# Mutating a helical minibinder against an Acinetobacter DUF3060 protein

A tyrosine stands out among the proline-rich loops at this site on the target, a DUF3060 domain-containing protein from Acinetobacter. The strands alongside offer glutamates and asparagines, and against this mixed surface sits a 76-residue, three-helix minibinder.

Target sequence: MKKIFSILCLLTATTLQVHAGTEISRTEIIISSPDTVASYDCAGRTVNIPAPDSRITLKGSCPVITVAGPNTIVYAEAVNKINIYGPDAKVYYQKSTHPSRPVMINAIGPGSAAIKR

Starting binder: SEEELEEYYTHHEIGSMISLLVRSARAIASGSASEEEKKEKKELKKKFIKFLRERKKKSKKYADWYQKIIEEVKKL

Predicted starting complex, target first:
């Protein structure tokens, strides 16, 4: 018997929803499914990754990446801001979206890091 | 251990809730959120911060992390 209380059970009275799969809009990419191994062209979109245990490649300009999923690894080309909340989550990035703007890193998950290639 | 497994599952659920709040905050800022969605976000954020504070009190190992998460969630 599980003794772990789900946050979703604790908060089930809300109509806000966690979406499964990958949603791509004009302004955002949201990757929600666990164990996702996939590649996306950001094309200037914000990327939001609640997906745990995933391996995501992000091509092109990805100005904001947020990784909330634990144990998720992201490989990104060009970034401006990286937020990592997930424990053991990592973001590897190559460069800033703009040569004169440093990448802003907010890695707060235990064992998390953003690492320039 | 059972405590380590419980904390692991809790961290997964915390990650999902943060992502939901990030998405909701963006929808509000862009003007695409309904009044119902704004109200739900406000209540969800309040309940989530309360939950995080209770977890912080009970976890010596992760208390600092819970505090950092609370501070980030307040910004959303």
């Amino acid at each position: 018997m599980k003794k772990i209380f789900s946050i979703l059970c604790l908060l089930t009275a809300t109509t806000l929803q966690v979406h499964a799969g990958t949603e791509i809009s004009r302004t955002e990419i949201i990757i929600s499914s666990p164990d996702t191994v996939a590649s996306y062209d950001c094309a200037g979109r914000t990327v939001n990754i609640p997906a745990p245990d995933s391996r995501i490649t992000l091509k092109g300009s990805c100005p904001v990446i947020t990784v909330a999923g634990p144990n998720t690894i992201v490989y990104a080309e060009a970034v401006n801001k990286i937020n990592i909340y997930g424990p053991d989550a990592k973001v590897y990035y190559q460069k800033s979206t703009h040569p004169s703007r440093p990448v802003m890193i907010n890695a707060i998950g235990p064992g998390s890091a953003a690492i320039k290639r | 251990s059972e405590e380590e497994l419980e904390e692991y599952y809790t961290h997964h659920e915390i990650g999902s809730m943060i992502s939901l709040l990030v998405r909701s905050a963006r929808a509000i800022a862009s003007g695409s959120a309904s009044e119902e969605e704004k109200k739900e976000k406000k209540e969800l954020k309040k309940k989530f911060i309360k939950f995080l504070r209770e977890r912080k009190k009970k976890s010596k190992k992760y208390a600092d992390w819970y505090q950092k998460i609370i501070e980030e969630v307040k910004k959303l």

Nothing here is measured in a lab: the structures are predicted, and each effect is judged from the computed interface. Every mutant is made from the best design so far, the parent sequence, and compared with it.

## 1. W65→K

With W65→K in place, the binder is predicted to underperform the parent sequence. W65, on the binder's third helix, lies against target P87, G109 and P110, and with lysine there the model cannot place the binder reliably. Prolines and glycine make a good seat for a flat aromatic ring, which a flexible, charged chain probably cannot replace. We keep the tryptophan.

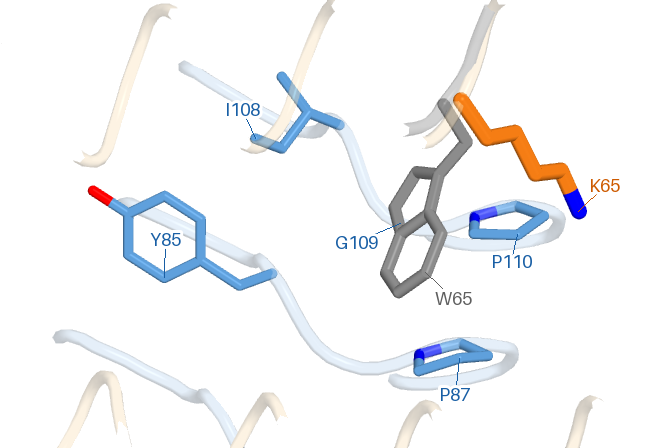
W65→K is laid onto the parent's pose near target P87, G109 and P110, with the old side chain gray, the new one orange and target residues blue. Throughout, dashed lines are the polar contacts of just the one model drawn; some don't hold up in repeat predictions, and the text doesn't count them.

## 2. R23→Y

If the binder acquires R23→Y, the complex is expected to be less stable. R23, on the first helix, forms a salt bridge with target E23 and rests against I30, whereas the mutant has no dependable docking. Tyrosine could in principle cover an isoleucine, but it cannot balance a glutamate's charge, so I suspect the lost ion pair. Arginine stays.

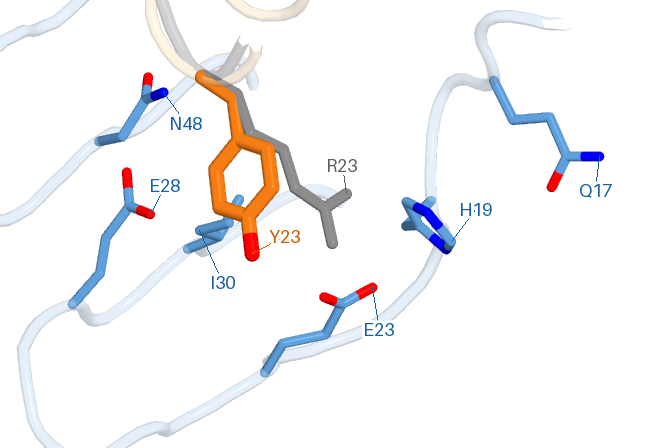
R23→Y is overlaid on the parent's pose, with target E23, E28, I30 and N48.

## 3. I18→S

Carrying I18→S, the binder forms a weaker predicted interaction than the parent sequence does. I18 reaches from the first helix to target A68 and Y85. With serine, the binder's placement becomes uncertain, presumably because a short polar group leaves the alanine methyl and tyrosine ring uncovered. The mutation is dropped.

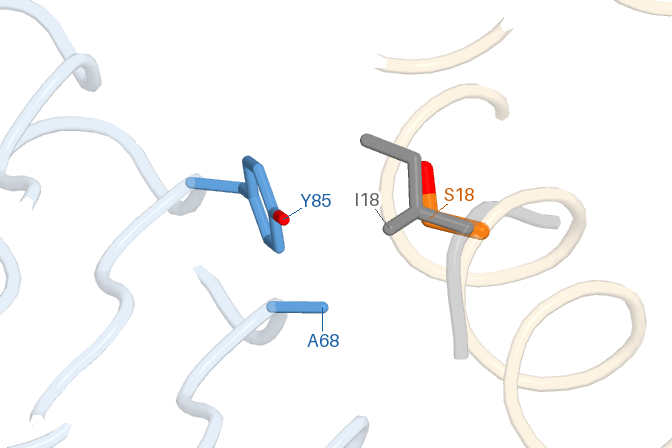
I18→S is superimposed on the parent's pose beside target A68 and Y85.

## 4. I69→V

With I69→V, the binder falls short of the parent sequence in the prediction. I69 meets target Y85 from the third helix, and the valine mutant yields no trustworthy complex. The two side chains differ by a single carbon, which suggests that reach toward the ring matters, at least in this starting design. I69 is retained.

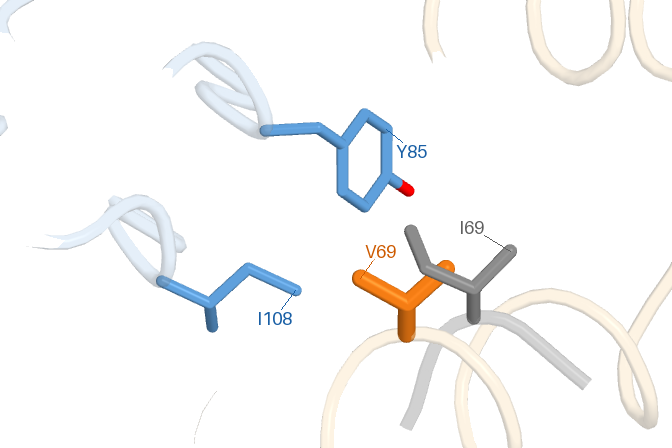
I69→V is shown with target Y85 and I108.

## 5. F48→R

Given F48→R, the modelled complex is about as stable as before. Neither side chain at this second-helix position makes a lasting contact with the target. The pose does shift, parting binder M17 from target L11 and binder F51 from target I7. Those contacts with the target's hydrophobic N-terminal stretch may therefore be worth little. The parent sequence stands.

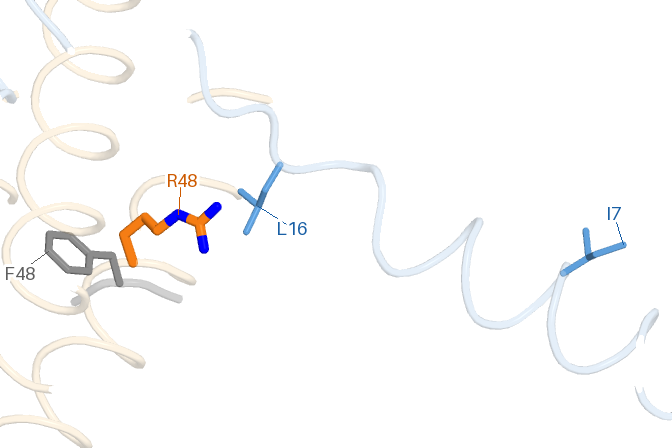
F48→R is shown with target I7 and L16.

## 6. I14→V

Carrying I14→V, the binder makes a far stronger predicted interaction than the parent sequence. Position 14 is on the first helix, but neither isoleucine nor valine consistently touches the target, so direct contacts do not explain the gain. The smaller side chain might let the helices settle differently, though that is conjecture. This mutant becomes the parent sequence.

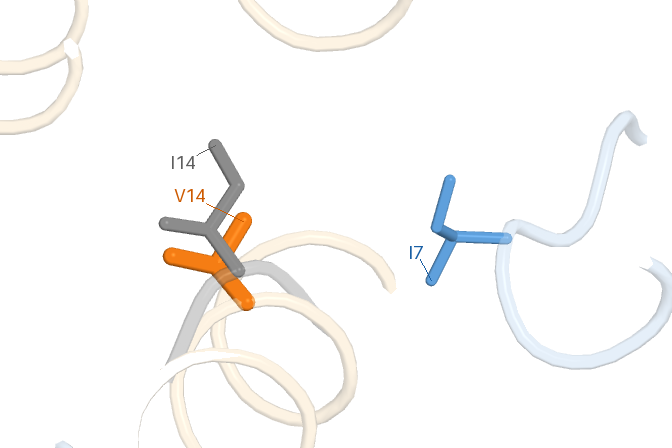
I14→V is shown with target I7.

## 7. S16→R

With S16→R added, the binder is predicted to outbind the parent sequence by a wide margin. Serine and arginine alike only graze target P50 from the first helix. Elsewhere, target I108 changes partners, gaining binder W65 and losing binder I69. Extra positive charge may suit a site with several acidic residues, but no new salt bridge appears at R16 to support that idea. We carry R16 forward along with V14.

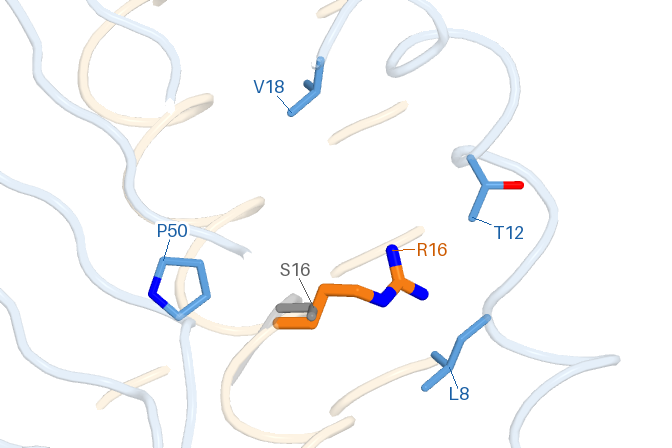
S16→R is shown with target L8, T12, V18 and P50.

## 8. V73→A

Should the binder acquire V73→A, the complex is expected to stay about as stable. This third-helix position has no persistent target contact in either form. Its neighbour E72 gains a hydrogen bond to target Y85, while binder I18 comes away from target A68. These changes may offset each other or simply be minor, and the mutation is not kept.

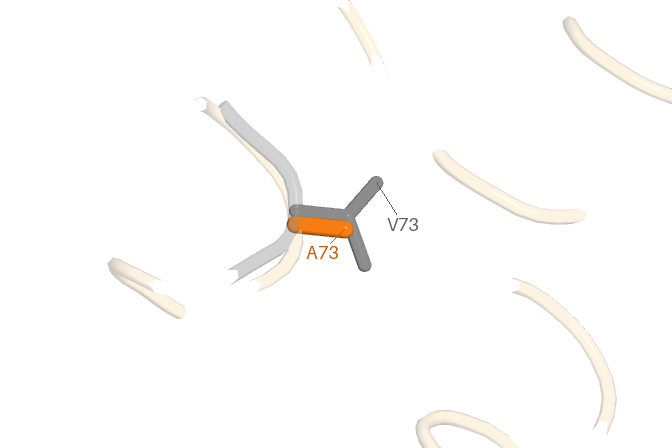
V73→A is shown with no target residue near enough to draw.

## 9. W65→Y

Carrying W65→Y, the binder forms a computed interaction that roughly matches that of the parent sequence. By now, W65 hydrogen-bonds to the backbone of target Y85 and lies against P87, I108 and P110. In a shifted pose, tyrosine preserves the hydrogen bond and the proline contacts, touching G109 instead of I108. It seems to offer equivalent chemistry, a ring bearing a donor. With nothing gained, W65 stays.

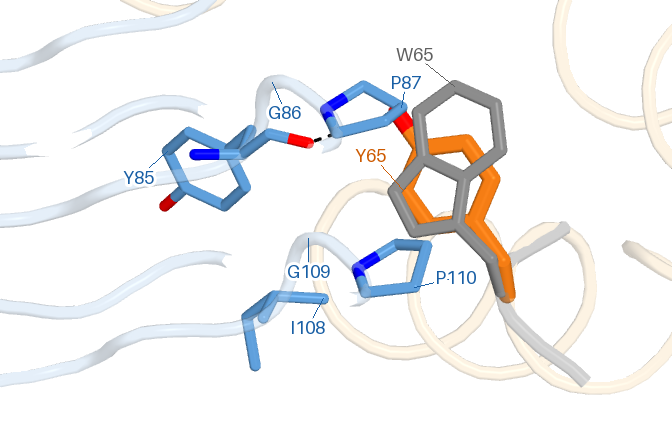
W65→Y is shown among target Y85, P87, I108, G109 and P110.

## 10. L20→A

With L20→A in place, the binder appears to equal the parent sequence in the model. L20, on the first helix, touches target L16 in the starting design, but has no regular partner in the current parent, and neither does alanine. Trimming it presumably removes little from the interface. The parent sequence is unchanged.

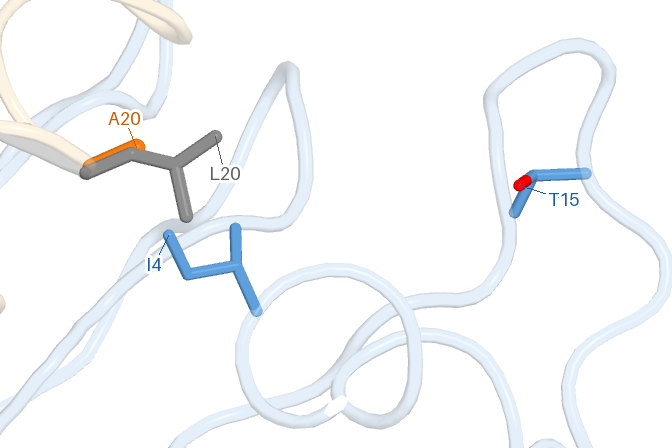
L20→A is shown with target I4 and T15.

## 11. I18→M

Once the binder takes on I18→M, the predicted stability of the complex is much the same. Methionine holds on to target Y85 but loses A68. Binder R26 also gives up a hydrogen bond to target T27, and target I108 passes from binder W65 to I69. Set beside the serine mutant, this suggests that position 18 needs hydrophobic bulk against the tyrosine, with some freedom in shape. We stay with isoleucine.

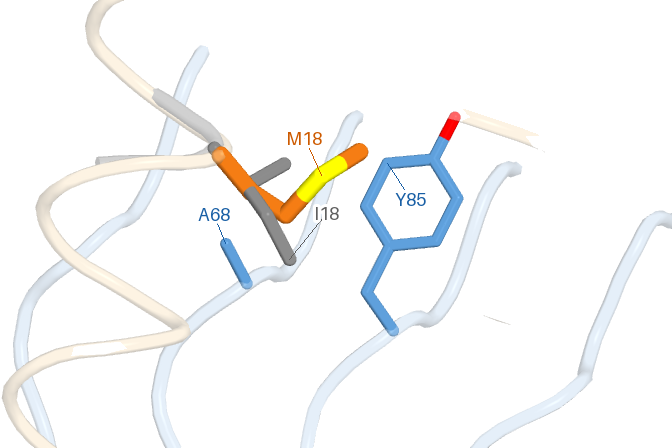
I18→M is shown beside target A68 and Y85.

## 12. S19→N

Bearing S19→N, the binder has a far weaker predicted interaction than the parent sequence. S19, on the first helix, hydrogen-bonds to target N48 through both its backbone and its hydroxyl while sitting against P50. The mutant finds no convincing binding mode. Asparagine is also a good hydrogen-bonding residue, so the likely trouble is its extra size where the helix comes so close to the target. Serine remains.

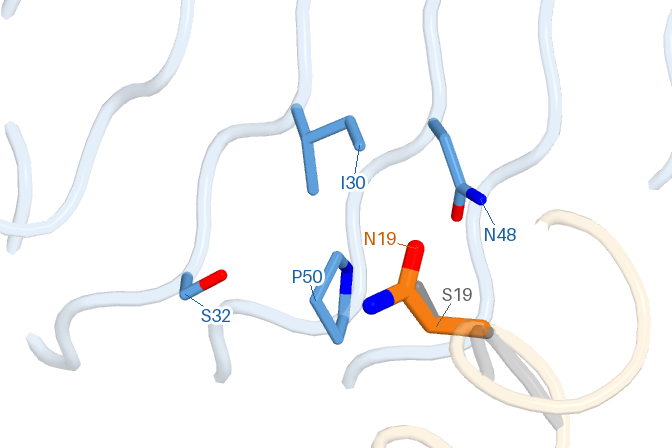
S19→N is laid onto the parent's pose, with target I30, S32, N48 and P50.

## 13. W65→F

With W65→F, the binder is predicted to fall far below the parent sequence. Tryptophan's well-defined seat on target P87, I108 and P110 gives way to an uncertain placement of the binder. Phenylalanine has a ring, but its side chain cannot hydrogen-bond to the backbone of target Y85 as tryptophan and tyrosine do. Lysine, earlier, offers a donor without a ring, so I infer that the position needs both. W65 is kept.

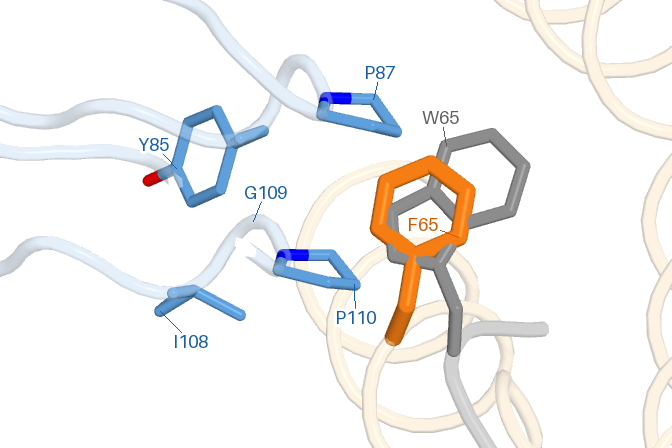
W65→F is shown with target Y85, P87, I108 and P110.

## 14. G15→Y

Assuming the binder acquires G15→Y, the complex is expected to be much less stable. G15, on the first helix, just brushes target P50 and A68, and with tyrosine the model settles on no reliable arrangement. Glycine probably lets the helix lie close to the target, leaving no space for a large ring. Sparse contact need not mean a cavity to fill, and we keep the glycine.

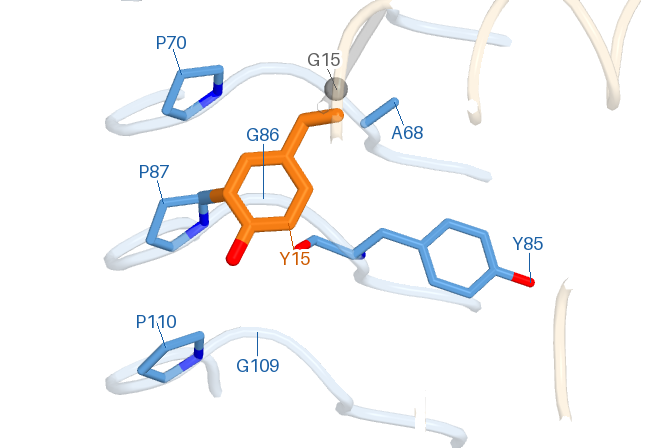
G15→Y is shown among target A68, P70, Y85 and P87.

## 15. T10→L

Carrying T10→L, the binder forms a much weaker computed interaction than the parent sequence. Neither residue at this first-helix position engages the target steadily. Binder L20 picks up target L16 and V18, and binder I69 replaces W65 on target I108. That same exchange accompanies I18→M without apparent cost, so the contacts leave this loss unexplained. T10 stays.

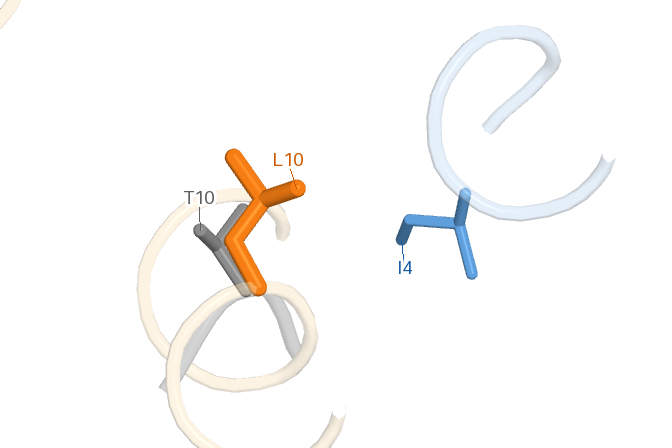
T10→L is shown with target I4.

## 16. F51→K

With F51→K in place, the binder is predicted to underperform the parent sequence severely. F51, on the second helix, no longer has a stable target contact, and lysine makes none either. Yet the pose moves: binder Y8 loses its hydrogen bond to target D53, and target E28 loses both its salt bridge with binder R23 and its packing against binder R26. Perhaps the phenylalanine supports the bundle that positions the first helix. The mutation is discarded.

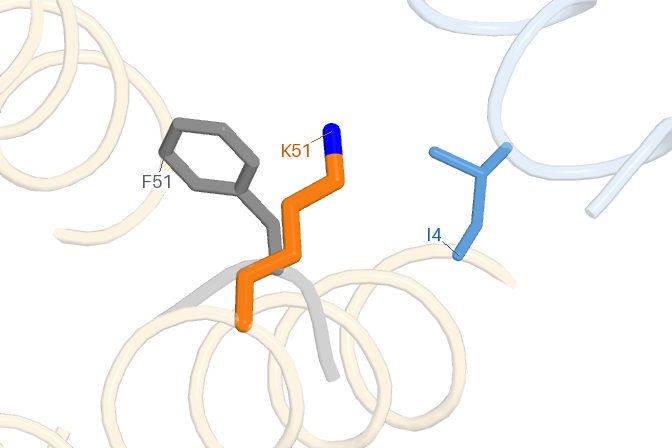
F51→K is shown with target I4.

## The resulting design and what the target wants

The best design is I14→V/S16→R, which is predicted to bind far better than the start and has a confidently modelled interface.

Final binder: SEEELEEYYTHHEVGRMISLLVRSARAIASGSASEEEKKEKKELKKKFIKFLRERKKKSKKYADWYQKIIEEVKKL

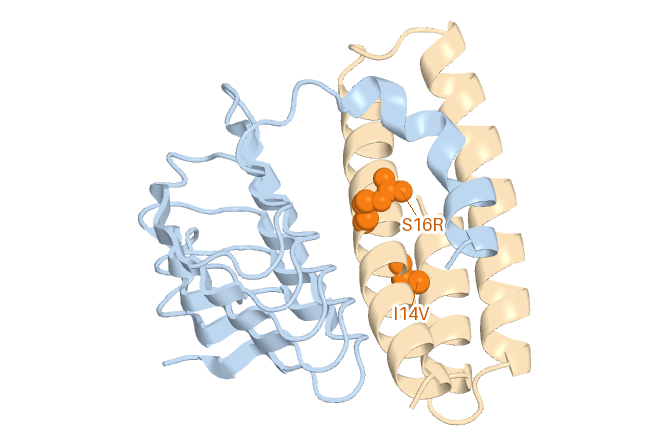
The whole final complex has the target in pale blue and the binder in pale orange, with the side chains from I14→V/S16→R as orange spheres.

The predictions favor an interface carried by the binder's first and third helices. Around target Y85 they prefer substantial hydrophobic side chains: isoleucine or methionine at binder position 18, and isoleucine at 69. At 65 they favor an aromatic ring with a donor, tryptophan or tyrosine, to cover target P87 and P110 and bond to the Y85 backbone. Near target N48 and P50, the binder does best with the small G15 and S19, while its R23 supplies positive charge for target E23 and E28.

Other modelled contacts are untested by mutation. Binder Y8 bonds to target D53, binder H11, H12 and Y62 lie on the target's prolines, and binder R26 engages target T27, E28 and T46. Binder K68 and E72 rest on target I108, with E72 also reaching Y85 and N106.

The predictions argue against enlarging binder positions 15 or 19, shortening 18 or 69, removing the charge at 23, or giving up either the ring or the donor at 65. They tolerate the changes tried at 20, 48 and 73. They also strongly favor V14, R16, T10 and F51 over the alternatives tried, so a residue with little or no target contact should not be assumed free to change.